# Variants of a minibinder against a PemK/MazF family toxin

The target is a bacterial type II toxin-antitoxin system PemK/MazF family toxin.

Target sequence: MNRGEVWWAQLPGLKGRRPVLLLTRTAVIGYRTSVTVAPLTRTIREIRSHVRLGANDGVPKESAVNLDDLQTIAKKRLVRHVTTLSRSRMQQVDEAIRFALALPPFQKDAP

Starting binder sequence: MSKEIKEAIKIVQKAADDVNEVGFTLLEEVLTKKLSKGKRKSIIKIIKTLNKIADTLEKIIKQLKAL

This is the structural model for those sequences.
Amino acid sequence: MNRGEVWWAQLPGLKGRRPVLLLTRTAVIGYRTSVTVAPLTRTIREIRSHVRLGANDGVPKESAVNLDDLQTIAKKRLVRHVTTLSRSRMQQVDEAIRFALALPPFQKDAP
Amino acid sequence: MSKEIKEAIKIVQKAADDVNEVGFTLLEEVLTKKLSKGKRKSIIKIIKTLNKIADTLEKIIKQLKAL
Repeated sequence: MNRGEVWWAQLPGLKGRRPVLLLTRTAVIGYRTSVTVAPLTRTIREIRSHVRLGANDGVPKESAVNLDDLQTIAKKRLVRHVTTLSRSRMQQVDEAIRFALALPPFQKDAP
Repeated sequence: MSKEIKEAIKIVQKAADDVNEVGFTLLEEVLTKKLSKGKRKSIIKIIKTLNKIADTLEKIIKQLKAL
């Protein structure tokens, strides 16, 4: 279980399963009972806090990761692995998170 | 593990993925559409049944892998 994996998840308060992107740092996932995720939606919008995914990413239908809707869930709610996003796609996700949370832009050499 | 069992695992894995995809389509309907209380309740019941089917398919995958 690593950061950048997409999993089917049973989200709290819903009776259905939804794909989510795992965002918690890989180094700490083994020590925690909960993880931070962002849900996928099939409502495609041109907004900077979304990252569009398609068949080349390993999802069967066009979807978007919604970085405005970050959630902390129990790891046991991740029921089935779907795909692992590329490094390039995860760079887009990181930029979308920075926008969604009003964080400063990435600086390659920053500590 | 035999070639035939490996093929059976792949088929059941695809079935589990397809069941989850149907569940997600219905969940998106519930989350994004204005539905009557009765229609919403019926769709949620179908989603719950799909979750049970997916869980059963995962059990079958585990059993096949143990051969």

All structures and outcomes here are computed, so each shift in binding is a prediction rather than a measurement.

Problem 1. What does D55N, in helix 2 of the starting binder, do to predicted binding? Solution. The change is predicted to be neutral, and the starting design remains the incumbent, the best so far and the basis for the next step. Binder D55 forms a salt bridge with target R17, and asparagine replaces it with a hydrogen bond. Binder N20 also gains a hydrogen bond to that arginine. Uncharged polar contacts may therefore make up for the missing charge in this setting.

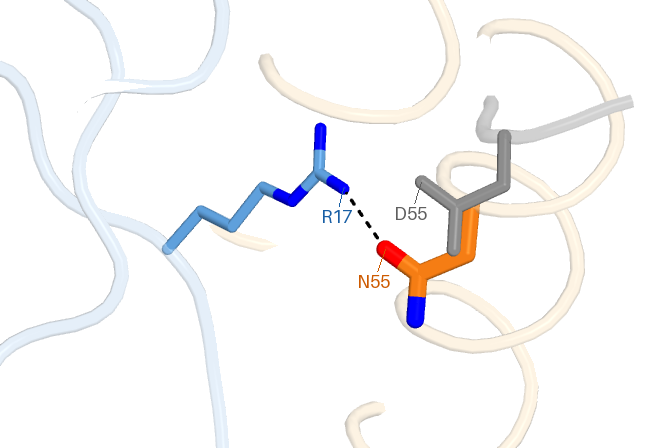
D55N beside target R17, with the old side chain in gray, the new one in orange and the target in blue. Dashes in these pictures mark polar contacts in a single prediction; the text goes by what most predictions agree on, which may be fewer bonds.

Problem 2. How does N51E, in helix 2, compare with the incumbent? Solution. It gives a predicted gain and is carried forward. Binder N51 hydrogen-bonds to target Q10 and the backbone of target K15 while lying against target R17; in this model, glutamate keeps only the R17 contact. Elsewhere, binder N20 gains a hydrogen bond to R17, binder E58 meets target V79, and binder K48 no longer sits near the like-charged target K15. These shifts may outweigh the losses, which also include contacts made by binder Q13 and I44.

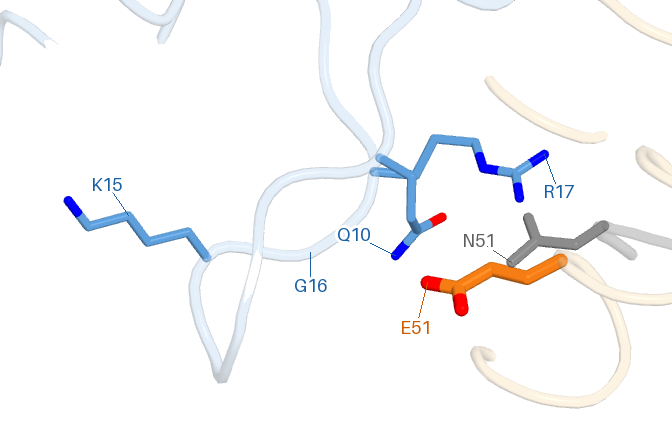
N51E with target Q10, K15, G16 and R17.

Problem 3. What follows from E58W in helix 2? Solution. The result is a large predicted loss, so E58 stays. The binder's glutamate rests against target V79 and R80 and forms a salt bridge with the latter. Tryptophan touches both and reaches target W8, but cannot pair with a charge. Binder D17 also loses its salt bridge to R80, and binder K65 now lies near that positive side chain. The added surface seems a poor exchange for the acids that balance R80.

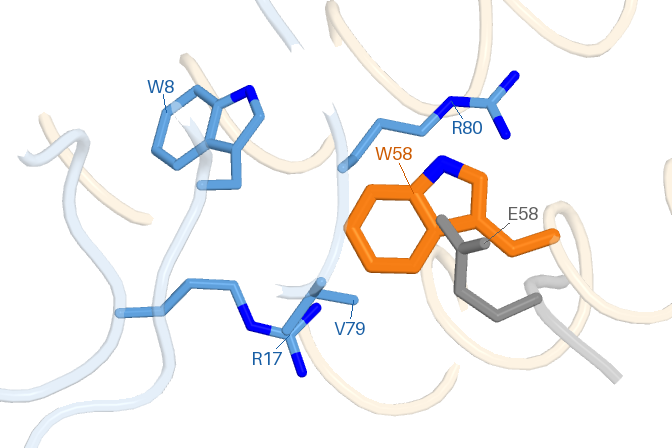
E58W among target W8, R17, V79 and R80.

Problem 4. How does the design fare with D55W in helix 2? Solution. Predicted binding is far weaker, and the change is dropped. The salt bridge from binder D55 to target R17 gives way to a glancing contact. Binder E58 switches its own salt bridge from target R80 to R17, while binder Q13 gains a hydrogen bond to R80. Unlike the asparagine of step 1, tryptophan offers no oxygen to accept a hydrogen bond, which may be why E58 is drawn from its usual partner.

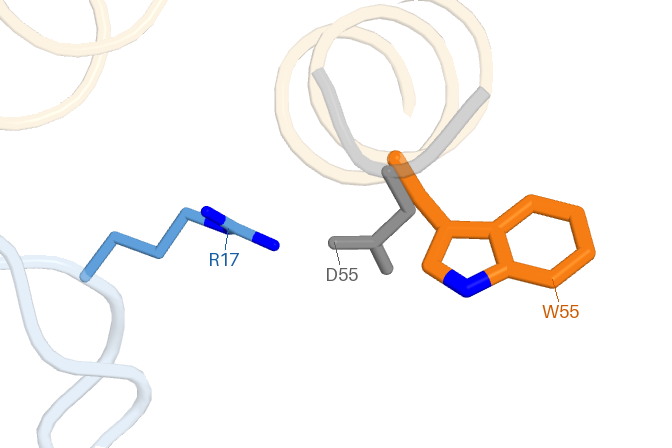
D55W next to target R17.

Problem 5. What is the effect of E21Q in helix 1? Solution. It is computed to be strongly unfavorable, and the incumbent stands. Binder E21 nestles against target W8 and P60 and forms a salt bridge with target R42. Glutamine only grazes these residues and target K61, and new contacts from binder Q13, F24 and E28 do not compensate. Because the two side chains are nearly the same size, the charge is probably what holds this one in place.

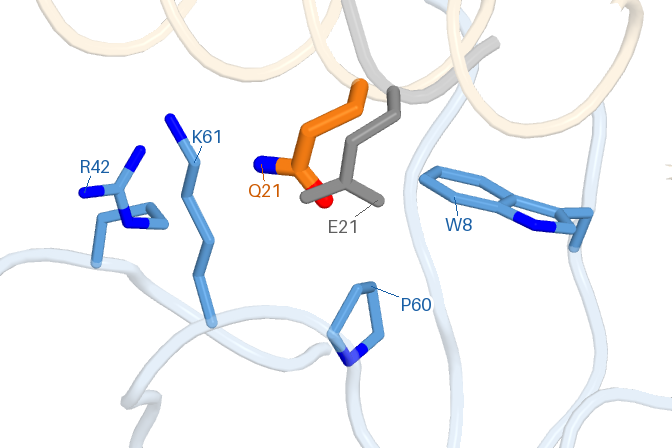
E21Q with target W8, R42, P60 and K61.

Problem 6. Where does Q13D, in helix 1, rank against the incumbent? Solution. It comes out far behind in the prediction and is not kept. Binder Q13 lies against target R80, but with aspartate the complex cannot be modelled in any reliable arrangement. There are thus no new contacts from which to read a cause. Evidently, placing an acid near an arginine does not guarantee a predicted benefit.

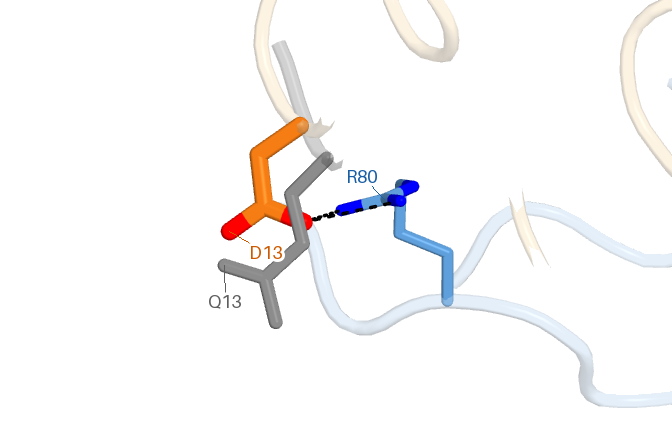
Q13D and target R80.

Problem 7. What happens with D17L in helix 1? Solution. The change is predicted to be deleterious, so D17 stays. Leucine still touches target R80, but the salt bridge made by the binder's aspartate is gone. As in step 3, this arginine appears to be better served by an opposite charge than by a nonpolar neighbor.

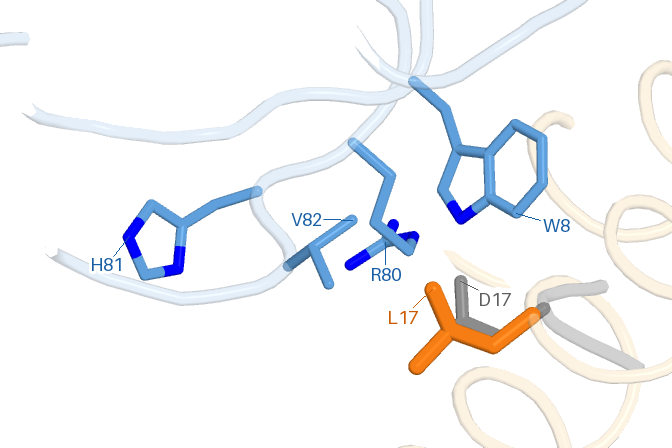
D17L with target W8, R80, H81 and V82.

Problem 8. How does predicted binding respond to L31W in helix 1? Solution. There is a large predicted loss, and leucine is retained. Binder L31 makes only faint contact with target L14 and R18. Tryptophan merely brushes R18, and binder L27 loses its contact with target G16. The bulky ring may disturb how the helix sits, but these small differences do not explain the size of the effect.

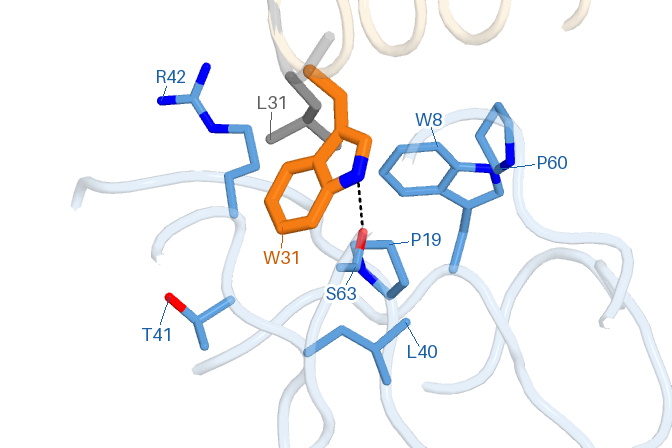
L31W, with the old binder laid onto the new pose and target W8, P19, L40, T41, R42, P60 and S63 drawn.

Problem 9. What does F24E, in helix 1, do? Solution. It is predicted to be highly deleterious and is discarded. Binder F24 sits among target W8, R18, P19, T41 and R42, whereas the glutamate variant yields no trustworthy model of the complex. Despite its arginines, this patch probably calls for a broad nonpolar face, which can lie against tryptophan, proline and the carbon stems of charged side chains.

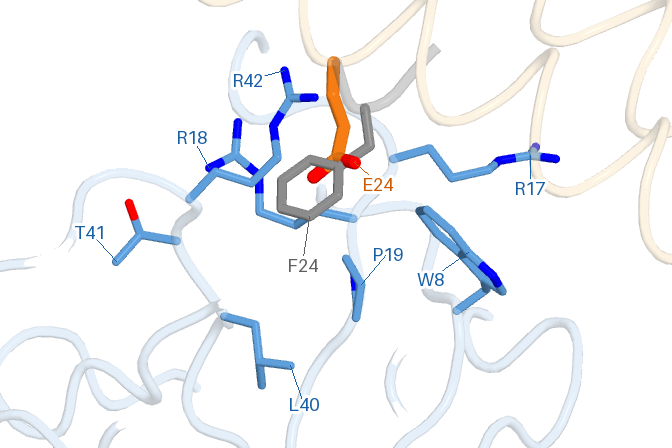
F24E amid target W8, R17, R18, P19, L40, T41 and R42.

Problem 10. What comes of T25D in helix 1? Solution. Predicted binding is stronger, and T25D joins N51E in the incumbent. Binder T25 hydrogen-bonds to target R42, while aspartate forms salt bridges with both R42 and target K61. Nearby, binder F24 gains contact with target L40 and binder E28 with target T41. Binder Q13 recovers a backbone hydrogen bond with target R80, although binder N20 loses its bond to target R17. The likely benefit is a negative charge placed between positive residues on two target loops.

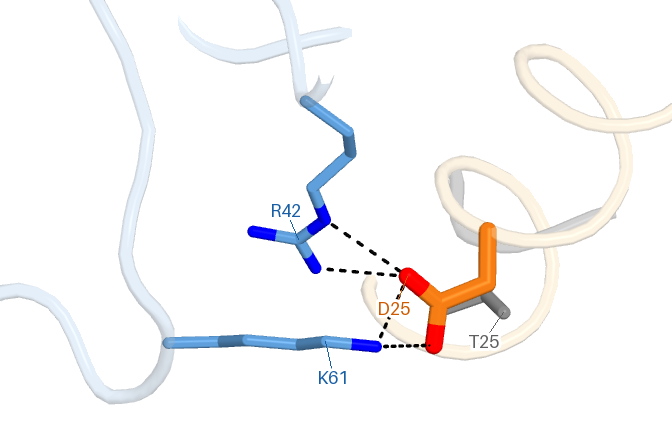
T25D beside target R42 and K61.

Problem 11. How does N20E, in helix 1, turn out? Solution. It is computed to be very unfavorable, so N20 remains. The binder's asparagine lies against target W8 and R17, and glutamate keeps both contacts while adding a salt bridge to R17. However, binder E51 loses a hydrogen bond it makes to target Q10 in the incumbent, and binder E58 parts from target V79. One possible reason is crowding of negative charge, since binder E51 and D55 already flank R17.

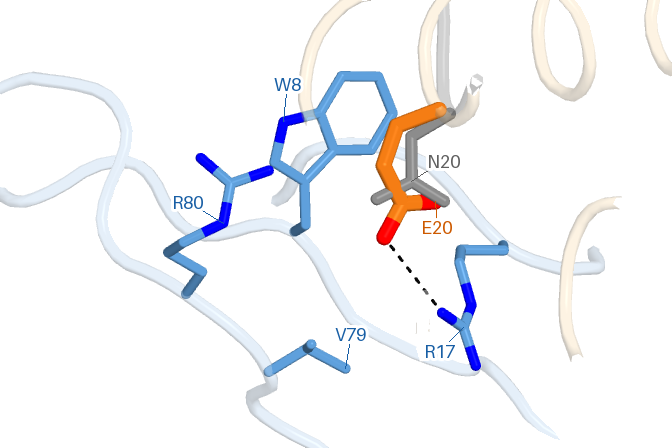
N20E with target W8, R17, V79 and R80.

Problem 12. What is the outcome of D25M in helix 1? Solution. The variant comes out behind in the prediction, and D25 is kept. Methionine leans on target R42 but cannot reproduce the salt bridges to R42 and target K61. Binder E28 also loses its salt bridge to target R18 and its hold on target T41, while binder N20 regains a hydrogen bond to target R17. Together with step 10, this suggests that charge matters more than bulk at position 25.

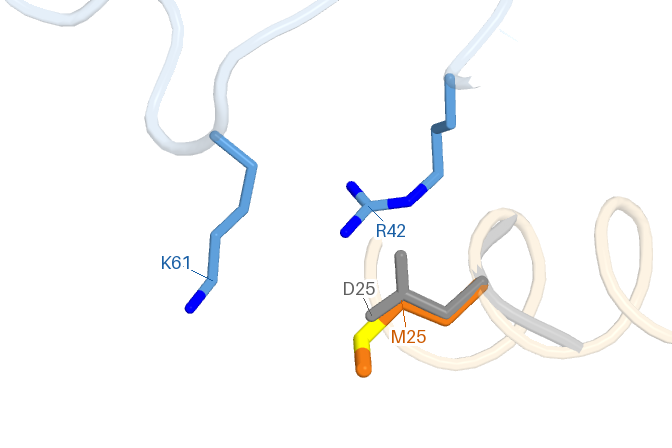
D25M beside target R42 and K61.

Problem 13. How does F24Y, in helix 1, measure up? Solution. It brings a predicted loss, leaving the incumbent as it is. Tyrosine preserves most of the ring's contacts and adds hydrogen bonds to the target backbone at L40, T41 and R42. Yet it no longer packs against L40, and binder E28 loses its salt bridge to target R18 and its close fit against T41. Accommodating the hydroxyl, and stripping it of water, may cost more than the new bonds return.

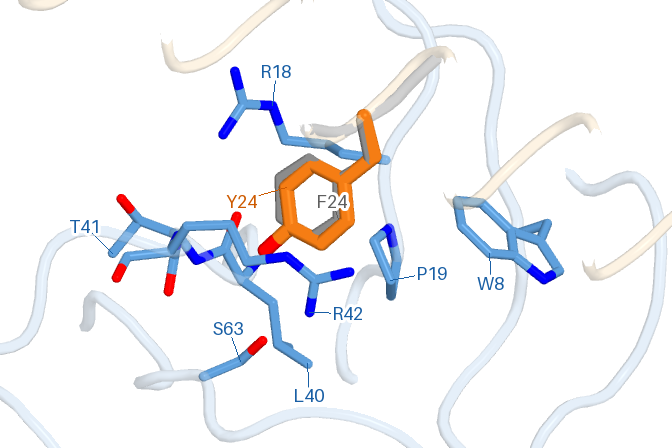
F24Y amid target W8, R18, P19, L40, T41, R42 and S63.

Problem 14. What results from L27N in helix 1? Solution. The change is predicted to be beneficial and is carried forward with N51E and T25D. Binder L27 rests on target G16, whereas asparagine hydrogen-bonds to the backbone of target R17. Binder E28 gives up a hydrogen bond to target T43. Glycine leaves the main chain accessible, so this stretch of the target plausibly suits a small amide better than a hydrocarbon side chain.

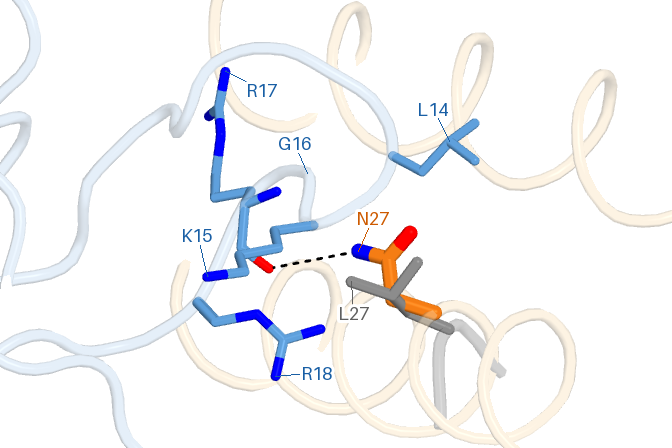
L27N along target L14, K15, G16, R17 and R18.

Problem 15. What does F24E do in helix 1 now that the binder carries D25 and N27? Solution. Predicted binding is again far weaker, and F24 stays. This time there is a model to inspect: glutamate touches target W8 and R18 but loses the ring's contacts with target P19, L40, T41 and R42. Backbone hydrogen bonds involving binder Q13 and N27 disappear, as does the salt bridge from binder E28 to R18. The ring appears to seat much of helix 1.

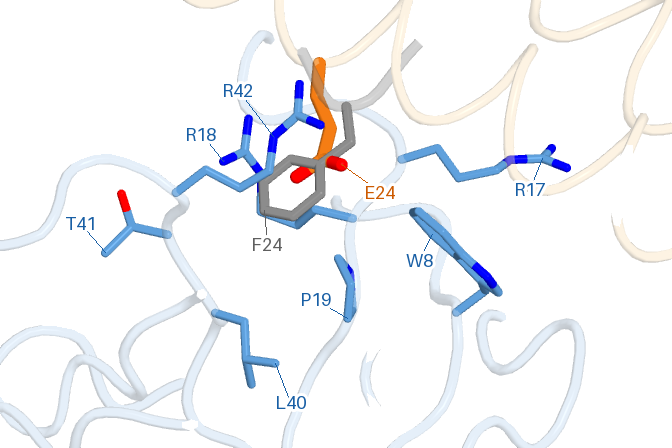
F24E with target W8, R17, R18, P19, L40, T41 and R42.

Problem 16. How does A16T, in helix 1, affect the design? Solution. It is computed to be unfavorable and is set aside. Alanine and threonine alike only skim target R80, so the effect looks indirect. Binder D17 loses a hydrogen bond to target W8, binder N20 stops packing against target R17, and binder E58 leaves target V79. Threonine branches close to the backbone and suits helices less well than alanine, which may unsettle these neighbors.

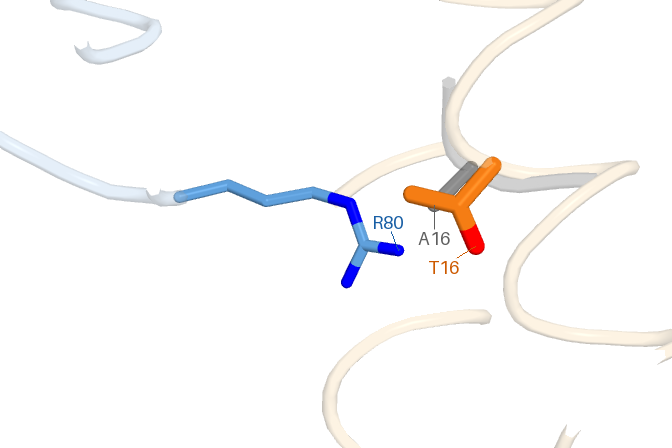
A16T near target R80.

Problem 17. Where does D55T, in helix 2, leave predicted binding? Solution. Predicted binding is weaker, so D55 is retained. The salt bridge to target R17 becomes a hydrogen bond, and binder N20 and E58 form new polar contacts with that arginine. Meanwhile, binder Q13 and D17 lose hydrogen bonds to target R80 and W8, respectively. Since uncharged asparagine is tolerated in step 1, albeit in a different background, threonine's branched shape and these rearrangements may matter more than charge alone.

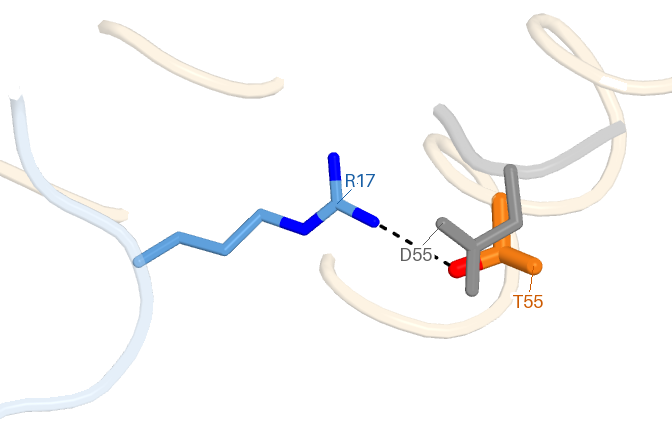
D55T next to target R17.

Problem 18. What is the consequence of I5T in helix 1? Solution. The variant comes out about level in the prediction, and the incumbent is unchanged. Neither isoleucine nor threonine at this binder position makes a lasting contact with the target, which probably explains the indifference.

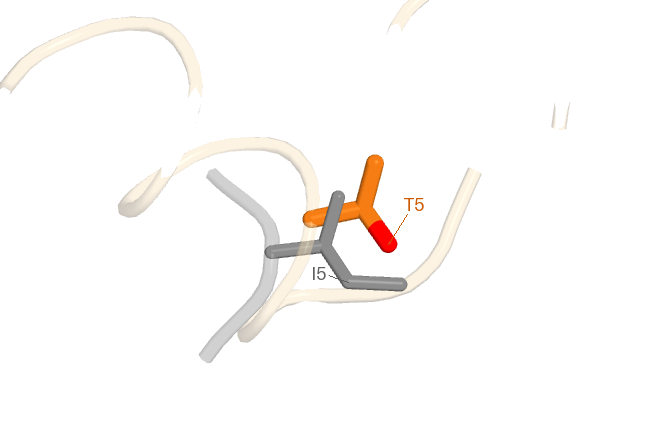
I5T, with no target residue close enough to be drawn.

Problem 19. How does E51W, in helix 2, compare? Solution. It is predicted to be neutral, so E51 stays. The binder's glutamate hydrogen-bonds to target Q10 and lies against target R17; tryptophan gives up that bond but covers target G16 as well as R17. Binder N27 shifts its hydrogen bonding from the backbone of R17 to that of target L14 and K15. Added surface may offset the lost bond, and a negative charge seems not to be essential here.

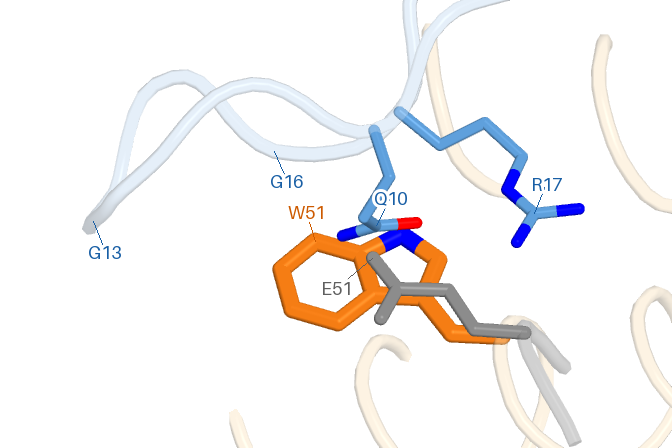
E51W with target Q10, G13, G16 and R17.

The best design overall is the incumbent from step 14, which combines T25D, L27N and N51E. It shows a large predicted gain over the start, and its interface is modelled with confidence.

Final binder sequence: MSKEIKEAIKIVQKAADDVNEVGFDLNEEVLTKKLSKGKRKSIIKIIKTLEKIADTLEKIIKQLKAL

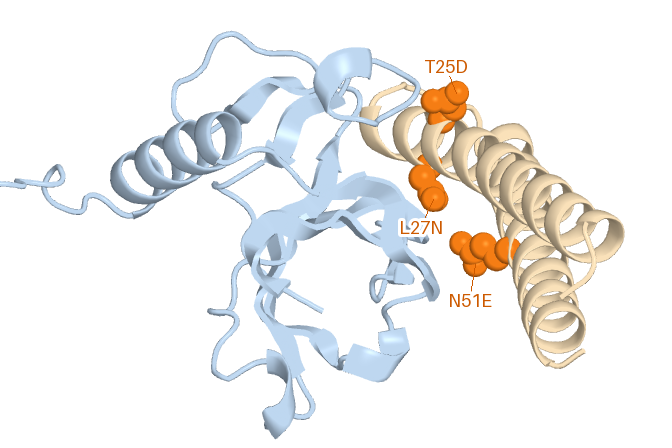
The whole final complex, with the target in pale blue, the binder in pale orange and the side chains that differ from the start as orange spheres.

Against this target, the predictions favor an aromatic anchor flanked by well-placed acids. The anchor is binder F24, set against target W8, R18, P19 and L40 to R42. On helix 1, binder D17 pairs with target R80, binder E21 with target R42, binder D25 with target R42 and K61, and binder E28 with target R18. From helix 2, binder D55 pairs with target R17 and binder E58 with target R80.

Uncharged amides are favored at binder positions 13, 20 and 27, the last reaching the target backbone. Position 51 accepts glutamate or tryptophan, both lying against target R17, and position 55 tolerates asparagine, at least in the starting design.

The predictions argue against trading binder F24 for glutamate or even tyrosine, removing the acids at 17, 21, 25 or 58, placing tryptophan at 31 or 55, and placing threonine at 16 or 55. They also disfavor extra acids at 13 and 20: although this face of the target is rich in arginine, the predicted value of a negative charge depends on where it sits.